# Mutating a minibinder against an ArsR family regulator

The target was a bacterial ArsR family transcriptional regulator.

Target sequence: MELDKLYKCLCDLQRLRILNLLKHGPLCVCHLQEILDETQVKTSKQLQYMKKLGFVSASREGIWMVYSLPAPSHPLLLANLSCLLDNTEEYPCFAEDLKKRSAILQRFADNRAECPQVVYQSSG

Starting binder: GKTPIEYTEETIREFEARRARVRALLRKRPGRKRRARLRKELREARAMIRLFKRFLRVLKEEAAAQ

Predicted complex (target, then binder):
Amino acid sequence: MELDKLYKCLCDLQRLRILNLLKHGPLCVCHLQEILDETQVKTSKQLQYMKKLGFVSASREGIWMVYSLPAPSHPLLLANLSCLLDNTEEYPCFAEDLKKRSAILQRFADNRAECPQVVYQSSG
Amino acid sequence: GKTPIEYTEETIREFEARRARVRALLRKRPGRKRRARLRKELREARAMIRLFKRFLRVLKEEAAAQ
Repeated sequence: MELDKLYKCLCDLQRLRILNLLKHGPLCVCHLQEILDETQVKTSKQLQYMKKLGFVSASREGIWMVYSLPAPSHPLLLANLSCLLDNTEEYPCFAEDLKKRSAILQRFADNRAECPQVVYQSSG
Repeated sequence: GKTPIEYTEETIREFEARRARVRALLRKRPGRKRRARLRKELREARAMIRLFKRFLRVLKEEAAAQ
């Protein structure tokens, strides 16, 4: 992993929000868009950029495009995320993101056709 | 190439510069909608500065322990 690309990825608030959300489990692109309150085009461009650099993985489950942290994740990515995001509750934007994530996962627990199996299992 | 400490210091400087630019624009008393956007950008820049300054301390402590 090139440090310059890692640094450029991490120095963007939207990308840190995505990484924090995925640290807590995989999410569909549509749910990431809802949480981030951004256009679908802008959210998809960020995710494609991060995927090309190896900071996120994508997989298809039926009609869903599901994003997650890579497995296994690069040690430098993990070390930087652990340091940067270990107290995200102190930052209102990250705290609100996790609150929205919980609300989305609660809807999945109550509803079948709107939840990829991978995303639902990560909530339990 | 640059060390993680050097990259982090550069990131802090970039957000500090962004904070300064946003403060200057707010002093011009923009309309309500633009002012709301600028205040959001200011909060975000401040959060990033705080987060990366904490990260910088961790990196420096790790380097000193080497």

All structures and mutational effects described here were computed, not measured.

## Around target L84 and Y7

The first binder mutant was Y7T/T8A/F15H/L51Y. Binder Y7 had rested against target D4 and Y7, and L51 against target L84, Y91 and F94; T8 and F15 had no steady partners. Applied to the starting design, these mutations were predicted to strongly disfavor binding. No reliable pose emerged, and no single mutation could be blamed.

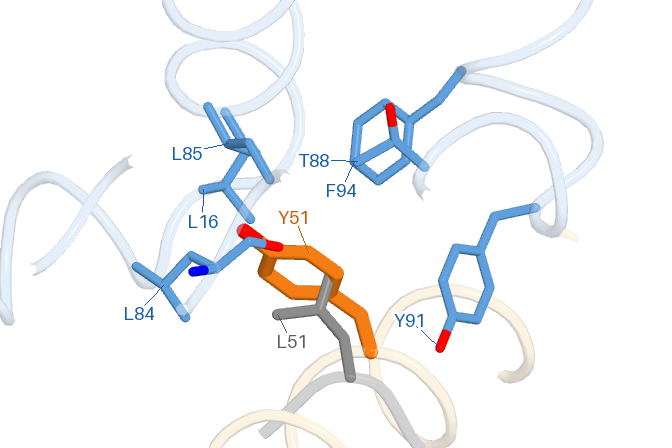
L51Y, with the old side chain in gray, the new one in orange, and target residues including L84, Y91 and F94 in blue. Only one of the repeated predictions is pictured each time, with dashes for its possible hydrogen bonds; the description keeps to bonds found in a majority of the models.

F55D replaced a helix 2 ring that had covered target C83 and L84. With it, the modelled complex seemed far more loosely bound. The binder found no convincing position, probably because a short, charged aspartate could not replace the ring's nonpolar packing.

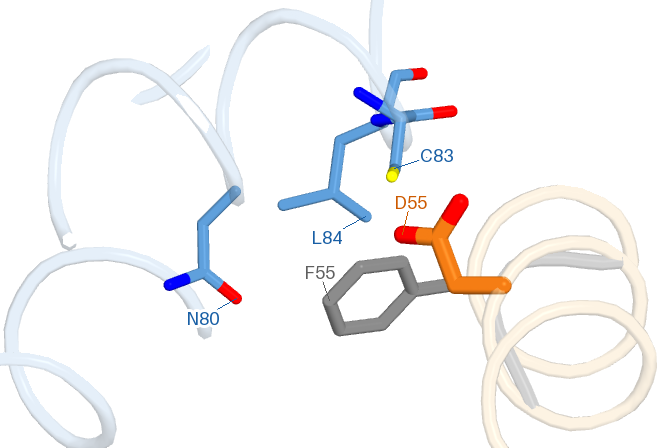
F55D laid onto the earlier pose, beside target N80, C83 and L84.

L51M put a flexible methionine where leucine had met target L84, Y91 and F94. The mutation spared predicted affinity but was not kept. M51 held both aromatics and lost L84, while binder P4 gained target L3 and binder A47 gained target Y91. A hydrophobic side chain of similar size apparently sufficed.

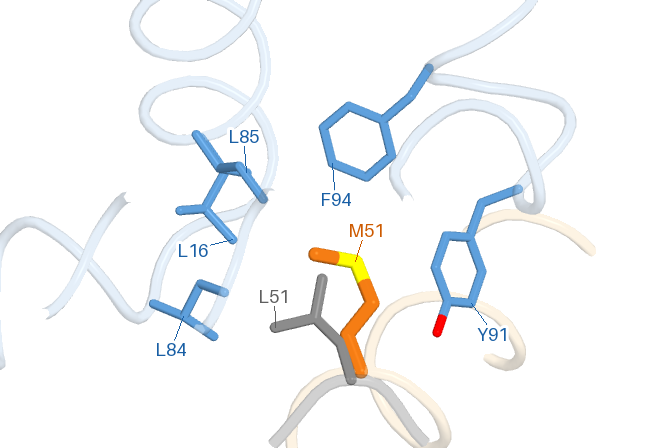
L51M among target L16, L84, L85, Y91 and F94.

P4M/Y7M/F52L/V58W involved both helices. Binder P4 had no steady contact, but Y7 had touched target D4 and Y7, F52 target C11, L16 and L84, and V58 target C83. Applied to the running best, still the starting design, the set disfavored predicted binding. The pose was uncertain; losing two interface rings may have contributed.

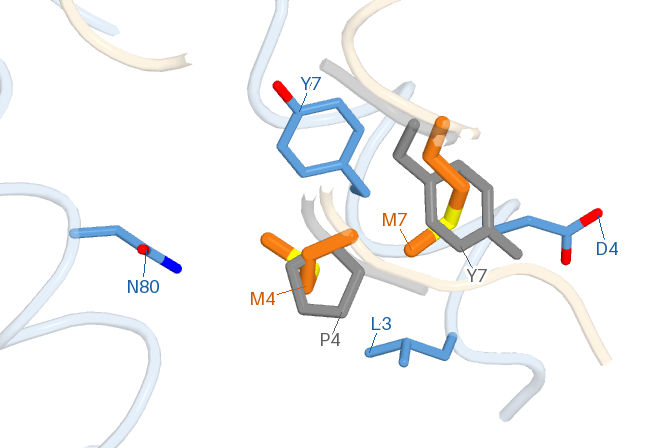
Y7M and P4M near target L3, D4, Y7 and N80.

P4L/Y7T/F15Q/E16R stayed within helix 1, and of these binder residues only Y7 had steady partners, target D4 and Y7. With these mutations, the computed complex seemed much looser. Its contacts could not be trusted, though removal of the tyrosine was again a suspect.

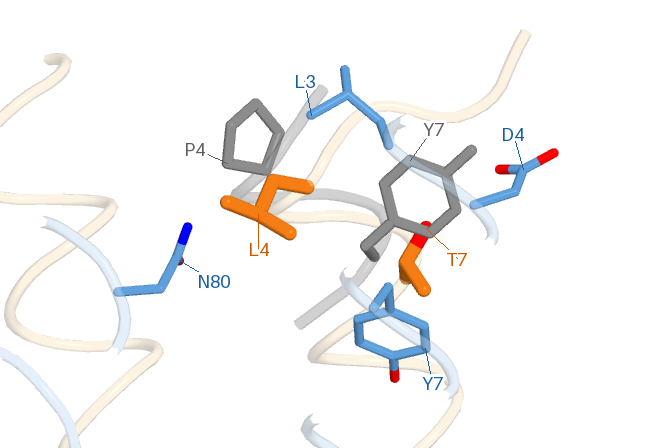
Y7T and P4L near target L3, D4, Y7 and N80.

K2R/P4R/E10L/L51K changed three unengaged N-terminal residues and the leucine facing target L84, Y91 and F94. The mutations severely compromised predicted affinity. No dependable pose remained. Burying a charged lysine in that patch was a plausible cost, although it was not tested alone.

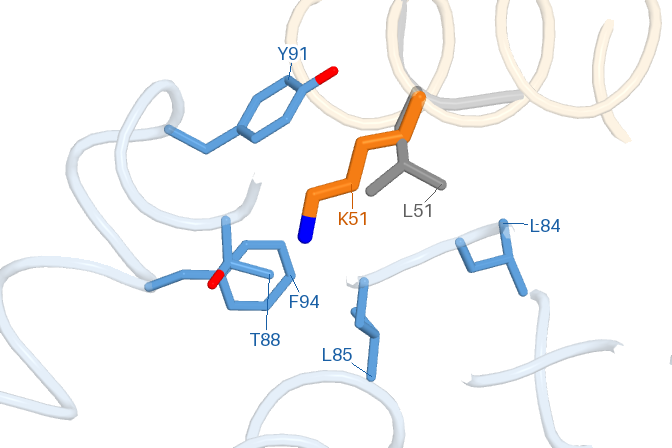
L51K laid onto the earlier pose, near target L84, Y91 and F94.

## Around target C11, C83 and Y91

T8V swapped a hydroxyl for a methyl at a helix 1 position with no steady contact. Applied to the running best, it favored predicted binding and was carried forward. V8 only grazed target C11, so the contacts explained little; a less polar surface at the interface edge may have helped.

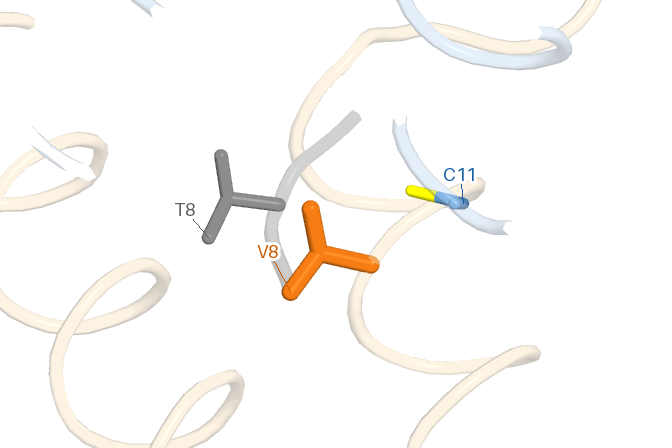
T8V beside target C11.

Next came F15P/A47G/L51I/L59H. In the new running best, binder F15 brushed target L13, A47 met target Y91, L51 held its usual patch, and L59 lay against target Y7. With these mutations, the modelled complex seemed far more loosely bound. The binder could not be placed reliably. Proline and glycine both tend to destabilize helices, so the result said little about isoleucine itself.

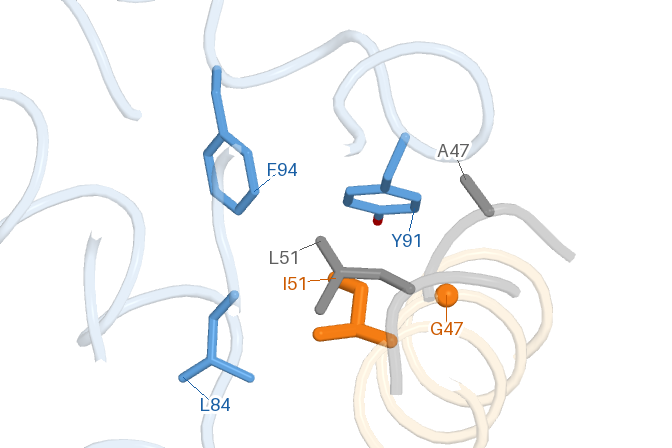
L51I and A47G near target L84, Y91 and F94.

K2R/R54N altered a free loop lysine and an arginine that had hydrogen-bonded to the backbone of target C83 and L84. The pair left predicted affinity about the same and was not kept. In a shifted pose, R2 grazed target L3 and N54 leaned on target C83. Binder R57 gained a salt bridge to target D86, perhaps offsetting the lost hydrogen bonds and some lost helix 1 packing.

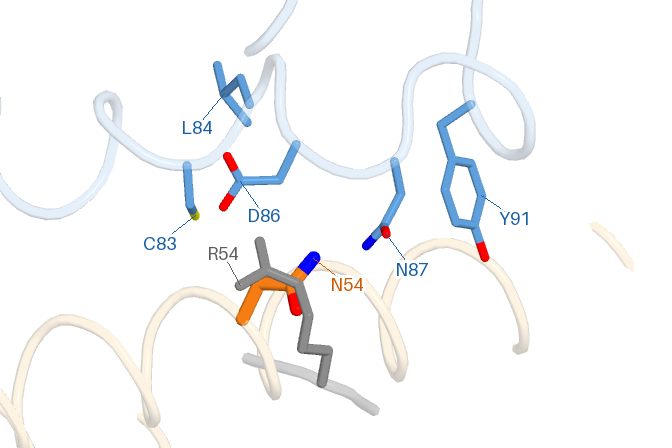
R54N with target C83, L84, D86, N87 and Y91.

L51E placed an acid where leucine had nestled against target L84, Y91 and F94. Applied to the running best, it strongly disfavored binding in the prediction. No credible pose survived. Since methionine had been tolerated, the likely penalty was stripping water from a carboxylate in a nonpolar site.

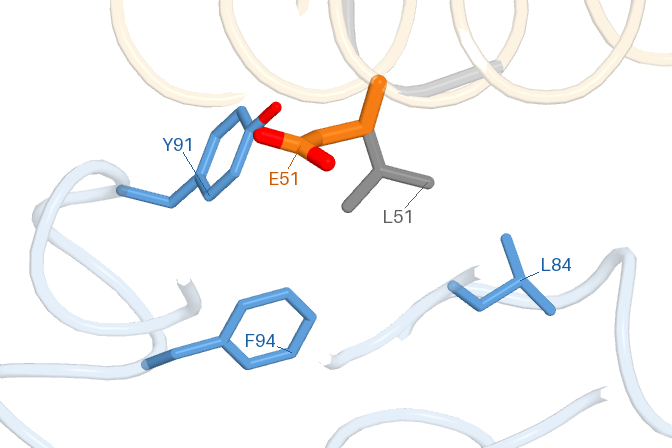
L51E laid onto the earlier pose, against target L84, Y91 and F94.

## Along both helices

P4Y/T11L/E44I/L59Y changed binder P4 and L59, both against target Y7, along with T11 on target C11 and E44, which skimmed target L13. With this set, the predicted complex seemed far more loosely bound. The pose was unresolved, so crowding by the two new tyrosines remained only a guess.

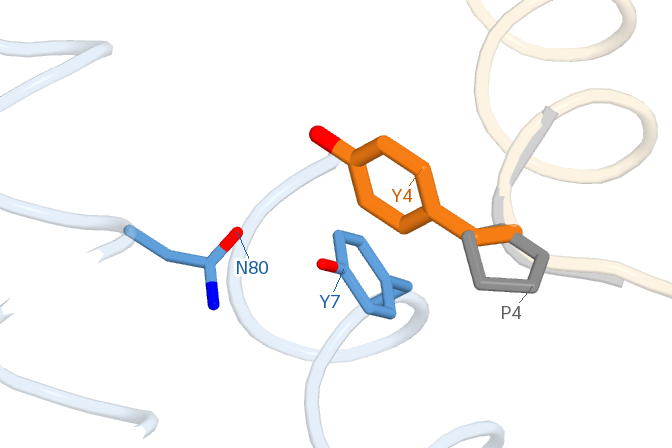
P4Y laid onto the earlier pose, near target Y7 and N80.

P4A/R32K/A47F/V58R followed. Binder P4 had touched target Y7, A47 target Y91, and V58 target C83, while R32 had no partner. The mutations boosted predicted affinity, and all joined the running best. A4 met target L3 and Y7 and made a backbone hydrogen bond to target D4. F47 spanned target Y91 and F94, R58 hydrogen-bonded to target N80, and K32 stayed free. The new ring seemed to take over target F94 from binder M48 and L51. Aromatic packing and hydrogen bonding could both have helped, but neither was isolated.

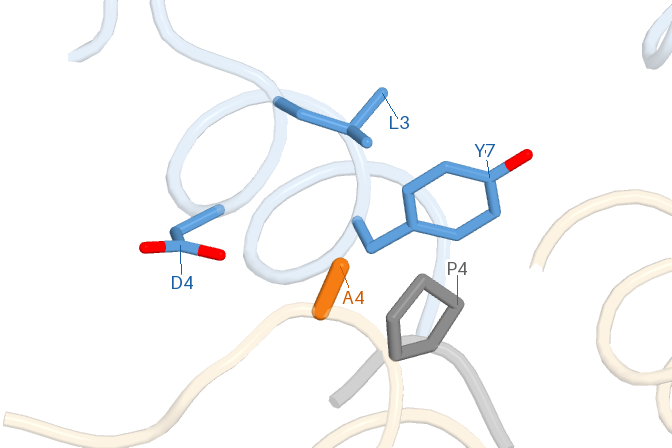
P4A beside target L3, D4 and Y7.

T11I/F15H changed adjacent turns of helix 1, where T11 had touched target C11 and F15 now lacked a steady contact. Applied to the running best, the pair was predicted to favor binding and was kept. I11 reached target Y7 and C11, and H15 hydrogen-bonded to the backbone of that cysteine. The pose shifted, bringing binder Y7 onto target L3 and D4 and binder F47 onto target L13, while A4 released target L3 and D4. The gain may have come from isoleucine's larger nonpolar surface, from a hydrogen bond that phenylalanine's ring could not make, or from both.

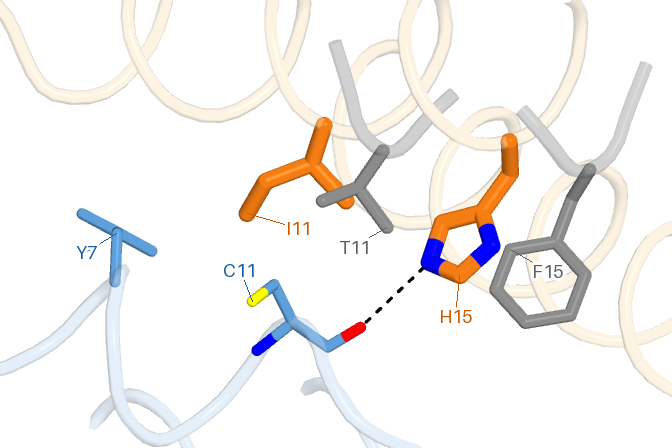
T11I and F15H beside target Y7 and C11.

E62W put a large ring near the end of helix 2, where glutamate had made no steady contact. With it, the modelled complex seemed more loosely bound. W62 did reach target L3, H74 and L76, but the pose moved: binder Y7 lost target L3 and D4, and binder A4 lost target Y7. The tryptophan apparently bought its contacts at the expense of helix 1.

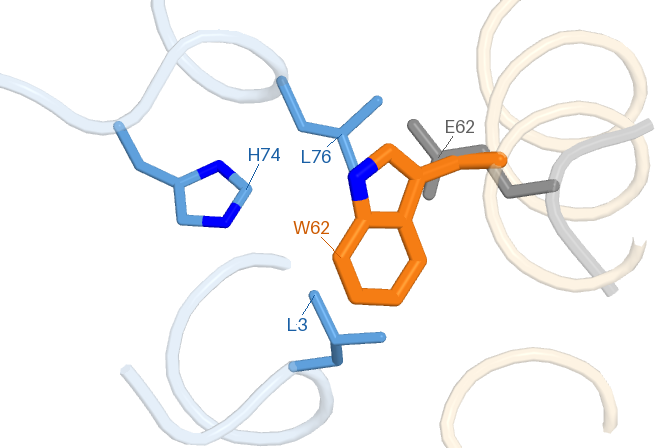
E62W near target L3, H74 and L76, with the old binder laid onto the new pose.

## Around target L13, and the binder's loops

K2L/A4I/F47Y/F52M came next. Binder K2 had grazed target L3, and A4 had met target Y7. F47 had lain against target L13, Y91, C93 and F94, and F52 against target L10, L16 and L84. The mutations sharply compromised computed affinity. In a shifted pose, L2 was free and I4 still touched target Y7. Y47 gave up target L13 and F94 and picked up P92, while M52 touched only target C11. An added hydroxyl at 47 and a missing ring at 52 could each have disturbed the hydrophobic packing.

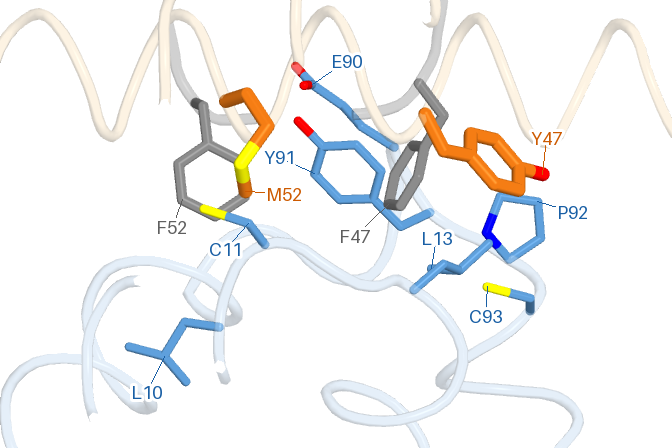
F47Y and F52M with target residues including L10, C11, L13, Y91 and C93.

R29S shortened a binder loop residue with no steady target contact. Applied to the running best, it was predicted to be binding-neutral and was not kept. Serine found no partner either, as suited a position away from the interface.

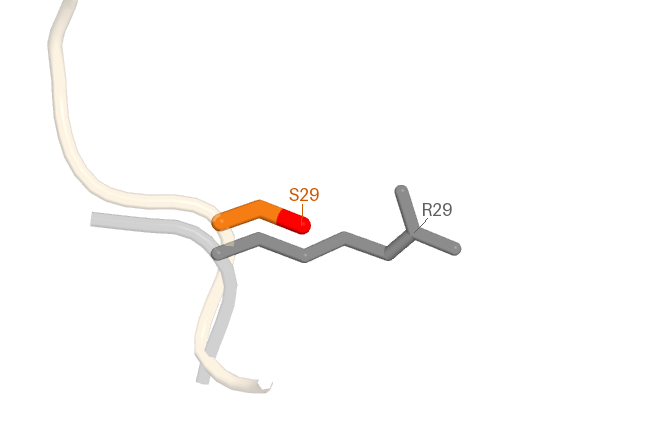
R29S, with no target residue close enough to draw.

E44D trimmed a methylene from the helix 2 glutamate resting on target L13. With it, the computed complex seemed about as tightly bound, and the running best stayed unchanged. D44 still touched that leucine, suggesting that the acid's length mattered little.

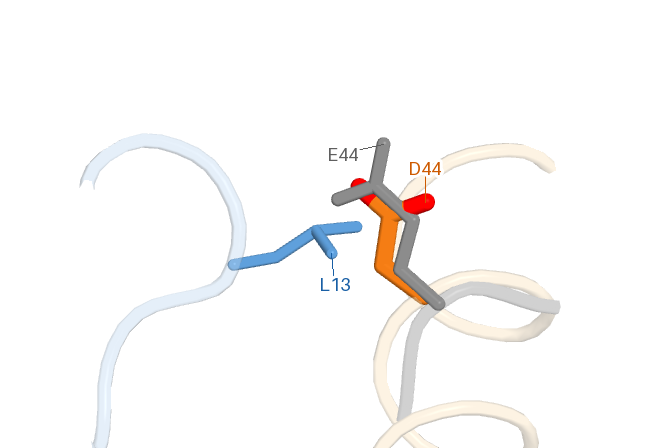
E44D beside target L13.

## The whole interface

The best design carried P4A/T8V/T11I/F15H/R32K/A47F/V58R and was predicted to bind far better than the start.

Final binder: GKTAIEYVEEIIREHEARRARVRALLRKRPGKKRRARLRKELREARFMIRLFKRFLRRLKEEAAAQ

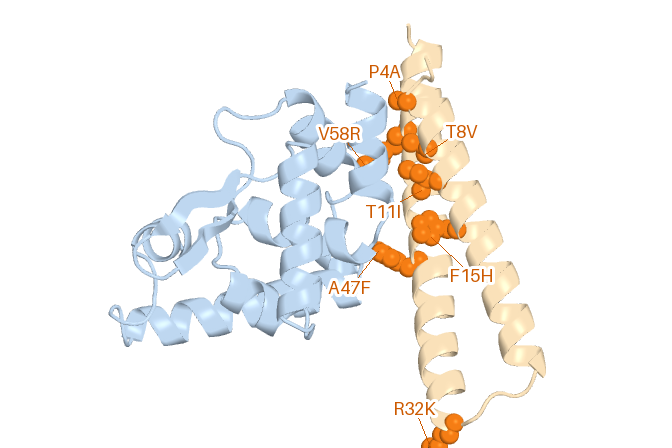
The final complex, with the target in pale blue, the binder in pale orange, and side chains that differ from the start as orange spheres.

The predictions favored a hydrophobic face on binder helix 2, with F47, M48, L51, F52 and F55 covering the surface around target L13, L16, L84, Y91 and F94. The firmest evidence was at 51, where leucine or methionine served, and at 55, where phenylalanine far outdid aspartate. Support for phenylalanine at 47 and 52 came only from combined mutations. At the rim, binder R54 and R58 formed salt bridges with target D86, although R54 appeared replaceable.

On helix 1, the predictions favored valine at 8 and, always in combination with other changes, alanine at 4, isoleucine at 11 and a hydrogen-bonding histidine at 15, together lining target Y7 and C11. They also favored keeping binder Y7, which ended up against target L3, D4 and Y7.

They argued against acids at 51 or 55, against tryptophan at 62 and, less directly, against lysine at 51, helix-breaking residues and the loss of the rings at 7 and 52.